# Nanobody designs against a Dps family protein

The target was the DNA-binding ferritin-like protein (Dps family) of *Actinoplanes xinjiangensis*, possibly a single domain of it.

Target sequence: MGIRDIIEGKKQWRAHVARVKALPPDYRIVYQEMQKYLFKVGPTDLYDGRLLTGIVDFFEEGAAAGKNVLELIGSDVASFCDGLIKDSPTHRL

Starting nanobody, numbered sequentially along the chain: QVQLQESGGGLVQAGDSLRLSCAASGRLLSLYPIGWFRQAPGKEREFVAGISRNGGSTHYADFVKGRFTISRDNVKNTVYLQMNSLKPEDTAVYYCAADLGLTLSTLPESYSYWGQGTQVTVSS

Structure prediction before any mutation:
């Protein structure tokens, strides 16, 4: 991995963080809890960004449709996350 | 935007099987309940089958129960409709659709994203 790849990764991560910060407050709080949970128990490829970016895409769409975050994912954040990762490789405890 | 693409349609004879695929680019389908709908000429789009976001629940229209099976492969980011024992009345354009809700809906207006459709033609 070259210096260009490291700089590109930091740039993409900063862009991702900016998207999260722009979410409505209820979505942003839930996203942060999901991210903490997924970093603890999530798939080995979490840092490639596909899952996290997919969640932000979904949240932006739900917010644009006028839905609150619980209408999209239900009241149990961990159960939602477990459903997303059940078929993915993970760092097993 | 979710960009859905159906594939697997074609011309077959009564009694044959087809498997339709619904794939997405740029989005994780595992986040969305997915429905299959069909539309014959001159008719309204009607529900065929649906699958919950993680595959835990499926629902089928009465006319297709027992012949069709919906499934999802979240690793391949794809939803399938296996169609067995096809009849001429199954002739239609088949669409996959993605919803932003918690629960599966049989109503086309509940679905936010639609594919362009794949033609299924069943000859006698």
């Amino acid at each position: 991995m070259g210096i260009r790849d490291i700089i590109e990764g930091k740039k993409q991560w900063r862009a991702h963080v900016a998207r999260v910060k722009a979410l409505p407050p209820d979505y942003r709080i839930v996203y942060q809890e999901m991210q903490k949970y997924l970093f603890k128990v999530g798939p080995t490829d979490l840092y490639d960004g596909r899952l996290l970016t997919g969640i932000v895409d979904f949240f932006e769409e739900g917010a644009a449709a006028g839905k609150n975050v619980l209408e999209l994912i239900g009241s149990d954040v961990a159960s939602f996350c477990d459903g997303l990762i059940k078929d993915s490789p993970t760092h097993r405890l | 935007q979710v960009q859905l693409q159906e594939s697997g349609g074609g011309l077959v004879q009564a009694g044959d099987s087809l498997r339709l695929s619904c794939a997405a680019s740029g989005r994780l389908l595992s986040l969305y309940p997915i429905g299959w709908f069909r539309q014959a000429p001159g008719k309204e789009r009607e529900f065929v089958a649906g699958i919950s976001r993680n595959g835990g629940s499926t629902h089928y229209a009465d006319f297709v129960k027992g012949r069709f099976t919906i499934s999802r492969d979240n690793v391949k980011n794809t939803v399938y409709l296996q169609m067995n024992s096809l009849k001429p009345e199954d002739t239609a354009v088949y669409y996959c659709a993605a919803d932003l809700g918690l629960t599966l809906s049989t109503l086309p207006e509940s679905y936010s994203y639609w594919g362009q459709g794949t033609q299924v033609t069943v000859s006698s």

All structures and binding outcomes here were predicted by computation, not measured.

## Design 1: R27M/L31N

The R27M/L31N variant was predicted to bind far less tightly than the starting nanobody, and could not be placed reliably on the target. In CDR1, Arg27 had formed salt bridges with target Asp57 and Glu61, while Leu31 lay against target Gly54, Ile55, Phe58, Phe80 and Leu84. Losing the charge, putting a polar amide on that greasy patch, or both could have been responsible.

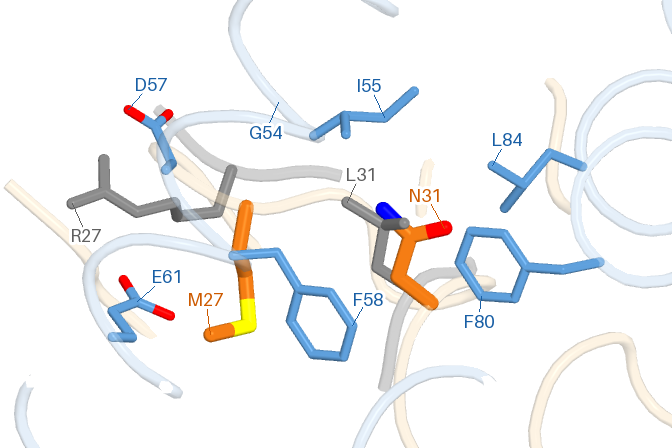
R27M/L31N laid onto the earlier pose near target Asp57, Phe58 and Glu61, with old side chains gray, new ones orange and target residues blue. Dashes in these pictures mark polar contacts in a single prediction; the text goes by what most predictions agree on, which may be fewer bonds.

## Design 2: L28D/L31Y

L28D/L31Y severely impaired predicted binding, and no dependable pose emerged. Leu28 in CDR1 had rested against target Arg50, Leu51 and Gly54. Aspartate offered little to that leucine, and tyrosine at binder position 31 may have been too bulky for the hydrophobic patch.

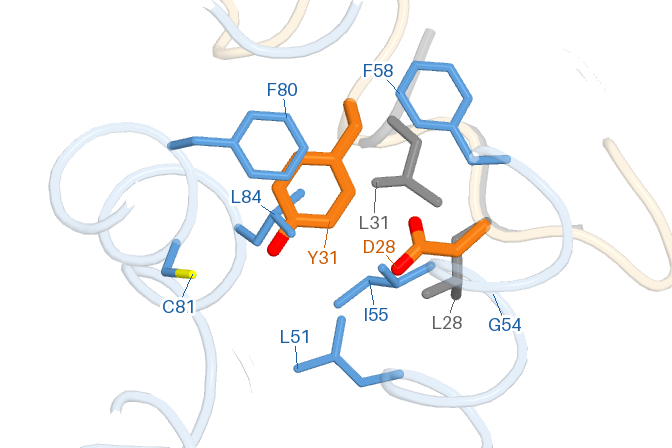
L28D/L31Y laid onto the earlier pose near target Leu51, Phe58 and Phe80.

## Design 3: R53N/L102A

Carrying R53N/L102A, the binder formed a stronger predicted interaction, and this became the working design. In CDR2, Asn53 kept arginine's contact with target Phe80 but not its hydrogen bond to the target Leu72 backbone. In CDR3, Leu102 had lain along target residues 71 to 74; Ala102 touched Ile73 and made a backbone-to-backbone hydrogen bond with Glu71.

Binder Ser30 also reached target Leu84, and framework Asn74 bonded to the backbone of target Gly83 and Leu84, although binder Arg27 lost its salt bridge to Asp57. Smaller side chains may have let the loops settle closer, but neither replacement was tested separately.

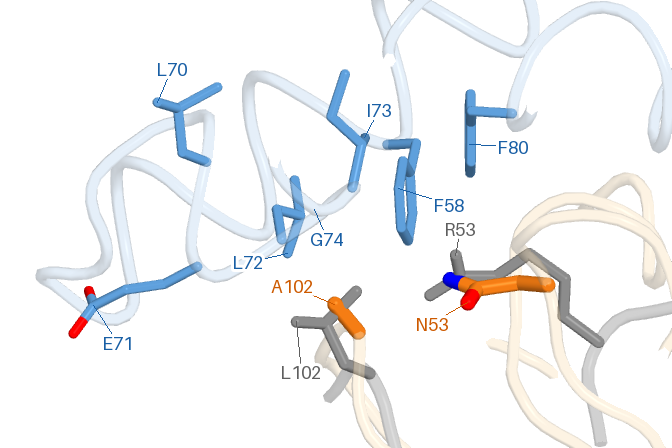
R53N/L102A with target Glu71, Leu72, Ile73 and Phe80.

## Design 4: L28F/A102K

The L28F/A102K variant was expected to bind less tightly than the working design. Binder Phe28 added target Arg50 to the Leu51 contact, and Lys102 kept the backbone bond while spreading over target Glu71, Ile73 and Gly74. However, binder Leu100 left target Leu72, and Tyr113 stopped leaning on target Glu61. The added bulk may have unsettled CDR3.

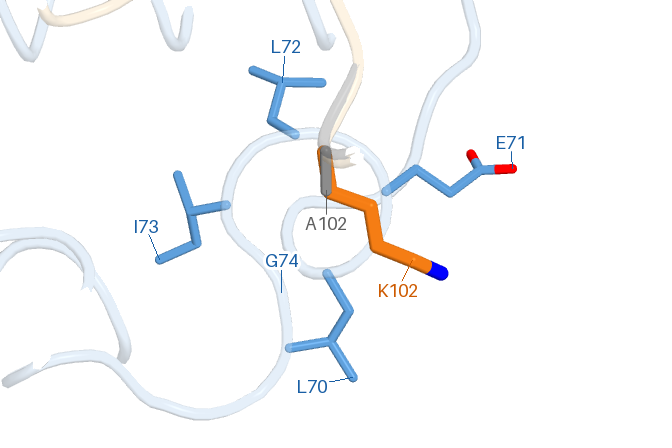
A102K beside target Glu71, Ile73 and Gly74.

## Design 5: L31Y/L100F

L31Y/L100F was predicted to weaken binding greatly. Binder Tyr31 kept leucine's hydrophobic partners and bonded to the backbone of target Gly54 and Ile55. In CDR3, Phe100 added target Gly62 and Ala65 to leucine's contacts with Phe58, Glu61, Lys67 and Leu72. But the pose shifted, and binder Leu28, Ser30 and Asn53 lost hydrophobic partners, suggesting that the rings fitted only by displacing the nanobody.

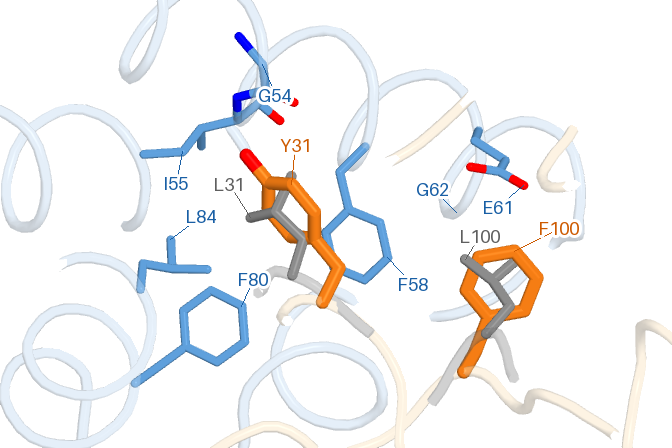
L31Y/L100F with target Gly54, Ile55, Phe58 and Glu61.

## Design 6: G101L/A102L

With G101L/A102L, the modelled interaction was far weaker and its geometry uncertain. Binder Gly101 had only grazed target Glu71 and Leu72, beside the backbone bond made by Ala102. Adjacent leucines may have crowded this close approach, although the starting nanobody had accommodated Leu102.

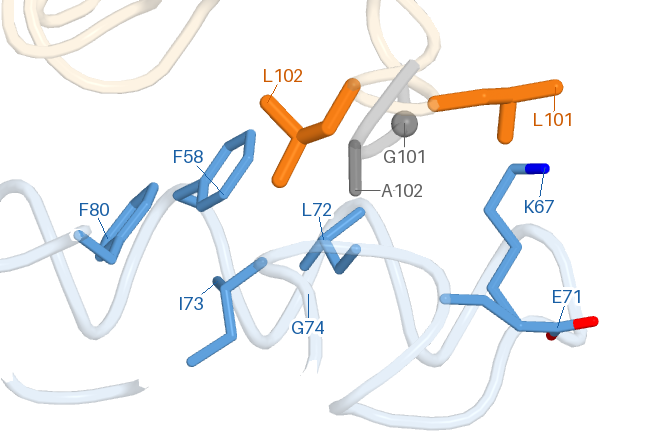
G101L/A102L laid onto the earlier pose near target Glu71, Leu72 and Ile73.

## Design 7: Y32K

Taken alone, Y32K was predicted to loosen binding sharply, leaving no trustworthy pose. Tyr32 in CDR1 had set its ring against target Phe58 and hydrogen-bonded to target Glu61. Lysine could in principle pair with the glutamate, but charge apparently did not substitute for a rigid ring with a polar tip.

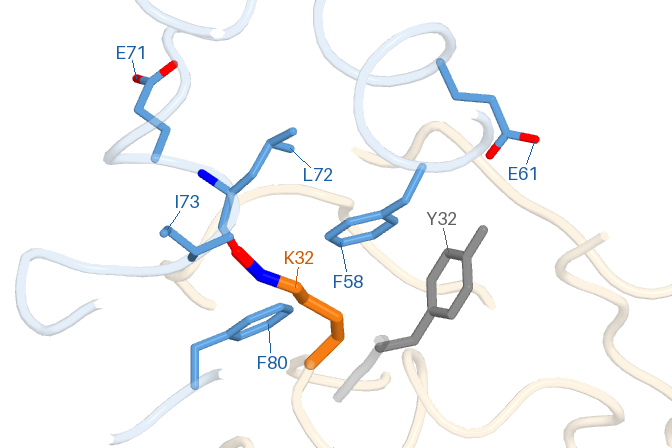
Y32K near target Phe58 and Glu61.

## Design 8: L28G/A102I

L28G/A102I was expected to do great harm to binding, and the complex could not be modelled with confidence. Glycine removed the binder side chain that had touched target Leu51. Isoleucine, branched close to its backbone, may have hindered the bond from binder position 102 to target Glu71.

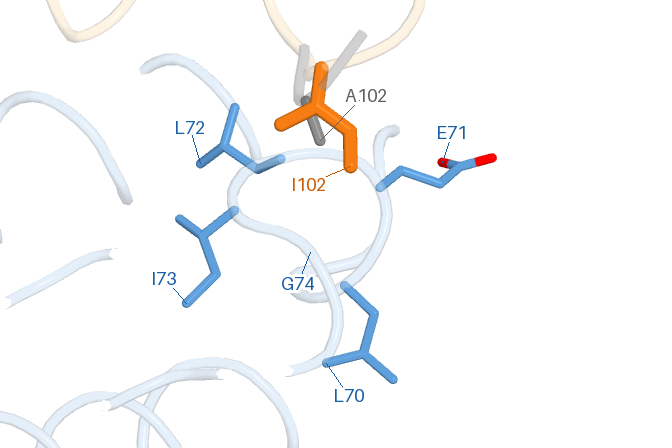
A102I near target Glu71, Leu72 and Ile73.

## Design 9: L31M/Y32Q

Carrying L31M/Y32Q, the binder made a much weaker predicted interaction. Met31 retained target Phe58, Phe80 and Leu84 and added Gly54 and Ile55. Gln32 still touched target Phe58 but lacked the hydrogen bond to Glu61, while binder Leu28 and Asn53 lost their hydrophobic contacts. Losing tyrosine was a plausible cause, though methionine could not be cleared.

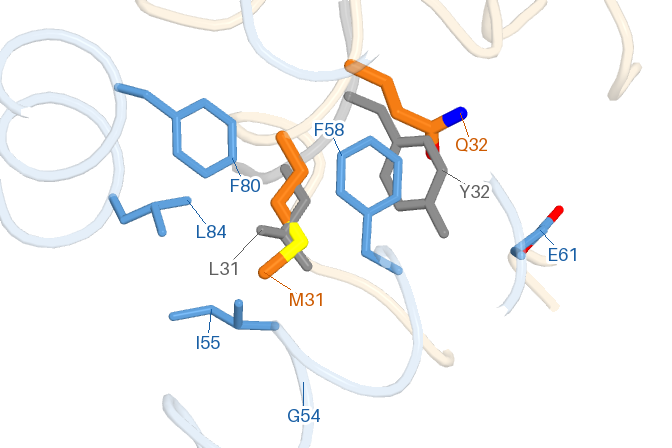
L31M/Y32Q with target Phe58, Glu61, Phe80 and Leu84.

## Design 10: A102D

On its own, A102D was expected to bind less tightly than the working design. Asp102 preserved the backbone bond to target Glu71 and the Ile73 contact, and added Gly74. Elsewhere, binder Ser30 left target Leu84 and binder Asn74 lost its bond to Gly83. A carboxylate may have been unwelcome near target Glu71 and the hydrophobic Ile73.

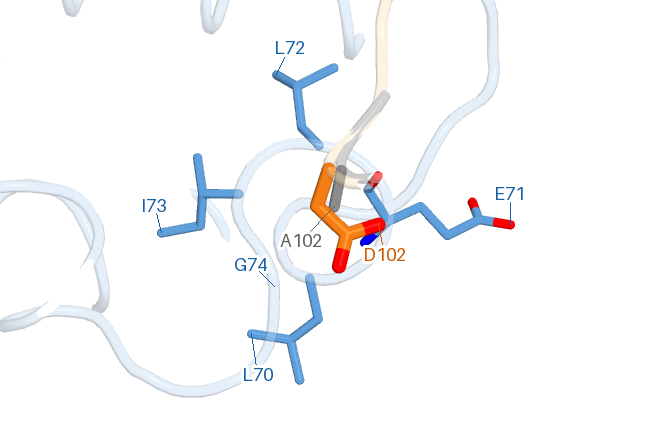
A102D beside target Glu71, Ile73 and Gly74.

## Design 11: S30G/N53R

S30G/N53R was predicted to reduce binding substantially. Binder Gly30 scarcely reached target Leu84, which serine had contacted. Arg53 kept target Phe80 and recovered its bond to the Leu72 backbone, but binder Asn74 lost its bond to Leu84 and Tyr113 eased off target Glu61. A more flexible CDR1 or the longer CDR2 side chain may have disturbed the fit.

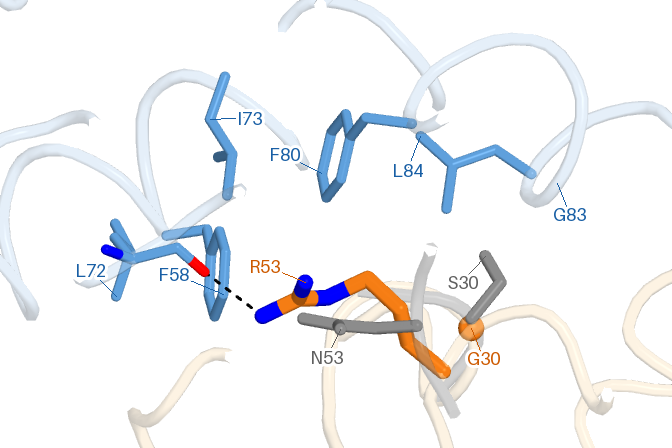
S30G/N53R with target Leu72, Phe80 and Leu84.

## Design 12: L100F

With L100F alone, the computed interaction was weaker than that of the working design. Binder Phe100 kept target Phe58, Glu61 and Lys67, but exchanged Leu72 for Gly62. Binder Arg27 regained its salt bridge to target Asp57, yet Ala102 left target Ile73 and Tyr113 lost its hold on Glu61. The ring seemed to fit at the expense of the rest of CDR3.

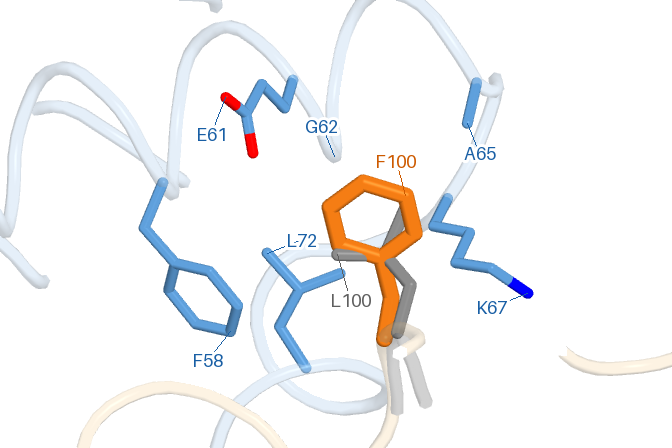
L100F with target Phe58, Glu61, Gly62 and Lys67.

## Design 13: L28M/G101S

The L28M/G101S variant was predicted to bind more tightly and became the working design, retaining Asn53 and Ala102. Binder Met28 touched target Leu51 as leucine had, and Ser101 merely brushed target Lys67, Glu71 and Leu72. Binder Asn54 gained a bond to the target Asp76 backbone, while binder Asn74 lost one to Leu84. These small differences did not clearly explain the gain, though serine may have steadied CDR3.

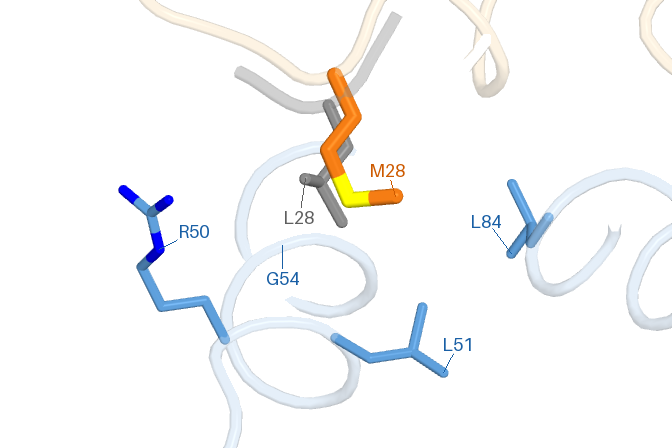
L28M near target Arg50, Leu51 and Leu84.

## Design 14: Y32R/N53R

Y32R/N53R heavily impaired modelled binding, and no reliable arrangement was found. Binder Tyr32 had engaged target Phe58 and Glu61, and Asn53 by now bonded to the target Leu72 backbone as well as touching Phe80. Because the starting nanobody had tolerated Arg53, the missing tyrosine was the likelier cause, in line with Y32K.

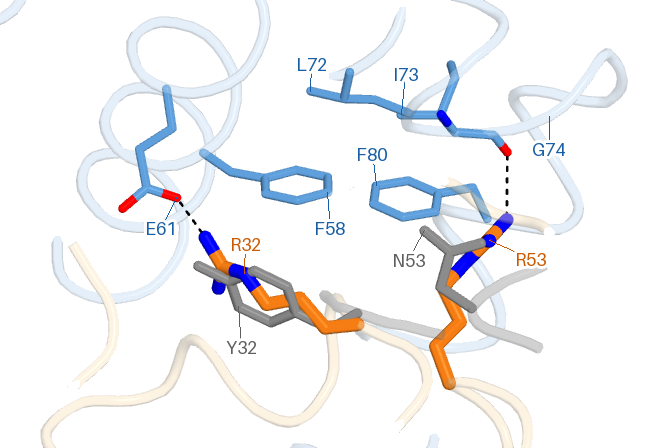
Y32R/N53R near target Phe58, Glu61, Leu72 and Phe80.

## Design 15: P33T

Carrying P33T, the binder formed a stronger predicted interaction, and the replacement joined the working design. Neither proline nor threonine at this CDR1 position contacted the target consistently, so direct contacts did not explain the result. Releasing proline's backbone constraint may have helped neighboring Leu31 and Tyr32 settle.

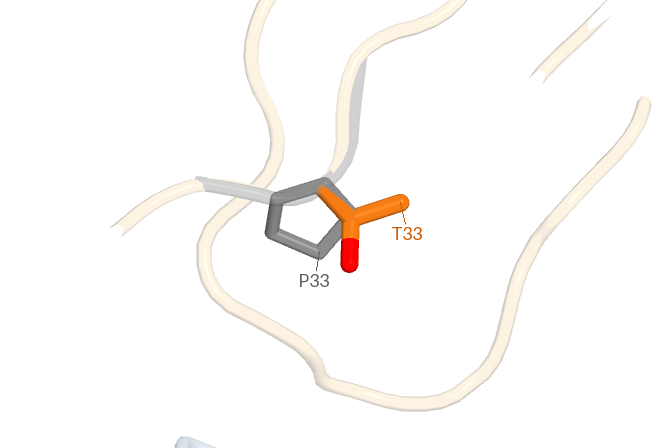
P33T, with no target residue close enough to be drawn.

## Design 16: R27K/Y113N

The R27K/Y113N variant was expected to bind about as tightly as the working design, which was kept. Binder Lys27 formed a salt bridge with target Asp57, where arginine had paired with Glu61. In CDR3, Asn113 gave up tyrosine's hydrogen bond to target Glu61 and hardly reached it. New contacts, including binder Leu31 with target Ile55, may have offset the losses.

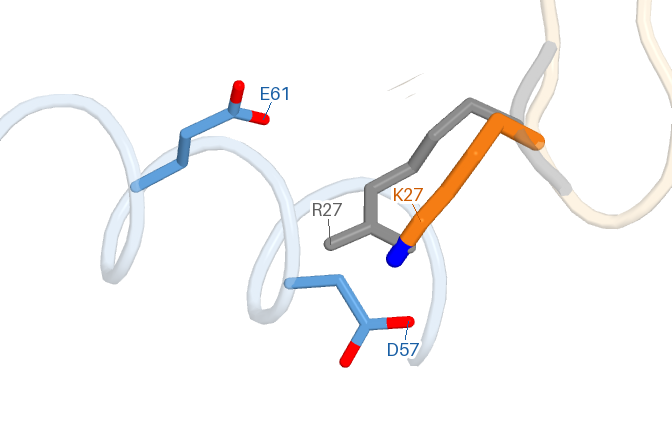
R27K with target Asp57 and Glu61.

## Design 17: N53R/L100T

N53R/L100T was predicted to weaken binding considerably. Binder Arg53 matched asparagine's contacts, while Thr100 kept target Phe58 and Leu72, lost Glu61 and hydrogen-bonded to Lys67. Salt bridges formed from binder Arg27 and Asp99 to target Asp57 and Lys67, respectively, but binder Ser30, Tyr32 and Asn54 each lost contact with a partner. The polar gains apparently could not make up for a looser fit.

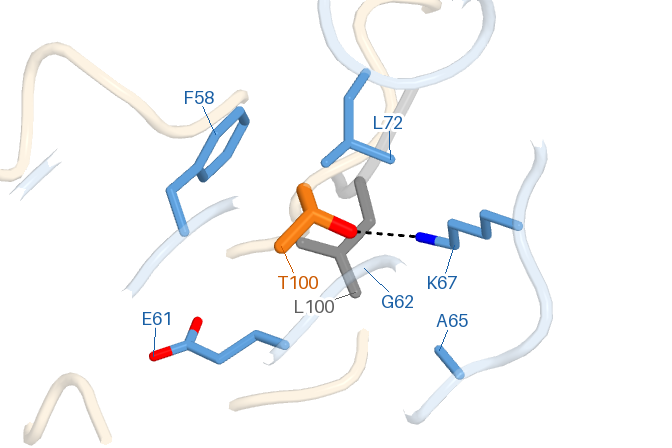
L100T with target Phe58, Lys67 and Leu72.

## Design 18: L100M/S101V

With L100M/S101V, the modelled interaction was far weaker. Binder Met100 added target Gly62 and Lys67 to leucine's contacts, and Val101 pressed against Lys67. Meanwhile, binder Ala102 lost a backbone bond that the working design made with target Leu72, and Asn54 drew away from target Ser79. Extra bulk may have lifted CDR3 from the target backbone.

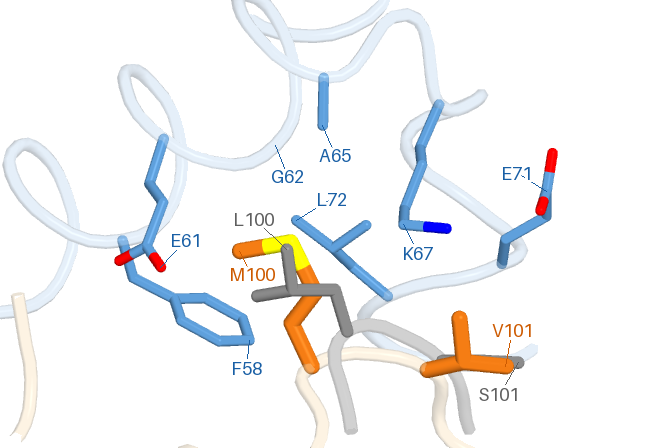
L100M/S101V with target Phe58, Lys67, Glu71 and Leu72.

## Design 19: L31F/Y32D

The L31F/Y32D variant was predicted to bind far less tightly and yielded no credible pose. Phenylalanine enlarged the binder side chain that had fitted among target Phe58, Phe80 and Leu84. Aspartate removed the Tyr32 ring and brought a negative charge toward target Glu61. Either could have disrupted the interface.

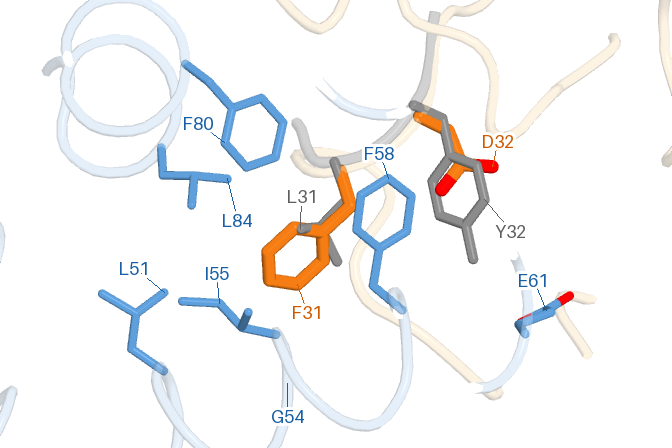
L31F/Y32D near target Phe58, Glu61, Phe80 and Leu84.

## The final design and what the target favored

The best design was design 15, carrying L28M/P33T/R53N/G101S/L102A. It had a confidently modelled interface and was predicted to bind far better than the starting nanobody.

Final sequence: QVQLQESGGGLVQAGDSLRLSCAASGRMLSLYTIGWFRQAPGKEREFVAGISNNGGSTHYADFVKGRFTISRDNVKNTVYLQMNSLKPEDTAVYYCAADLSATLSTLPESYSYWGQGTQVTVSS

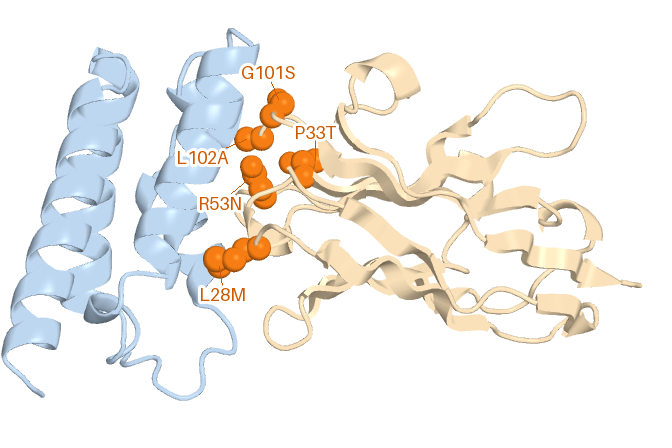
The whole final complex, with the target pale blue, the binder pale orange and side chains differing from the start as orange spheres.

The predictions favored well-fitted hydrophobic side chains around target Phe58, Phe80, Leu84 and Leu72. Binder Leu31, Tyr32 and Leu100 covered this surface, with Tyr32 also bonding to target Glu61. Every design altering one of them fared worse, although only Y32K and L100F were isolated. At the edge, binder Met28 touched target Leu51 and Leu84, and Ser30 touched Leu84.

Along the target backbone, the predictions favored compact residues. Binder Ala102, next to the small Ser101, bonded to target Glu71 and Leu72. Binder Asn53 bonded to target Leu72, Asn54 to Ile73, Asp76 and Ser79, and framework Asn74 to Gly83 and Lys86. Away from the target, threonine was preferred over proline at binder position 33. Either arginine or lysine at binder position 27 could pair with target Asp57 or Glu61, and Tyr113 appeared replaceable, at least alongside Lys27.

The predictions argued against charged substitutes for Tyr32, aspartate at 102 and phenylalanine at 100. Evidence from paired replacements also discouraged rings at 31, bulk at 101 and 102, and a return to Arg53. Larger side chains often gained local contacts while the binder lost others, so the predictions favored keeping all three loops seated together.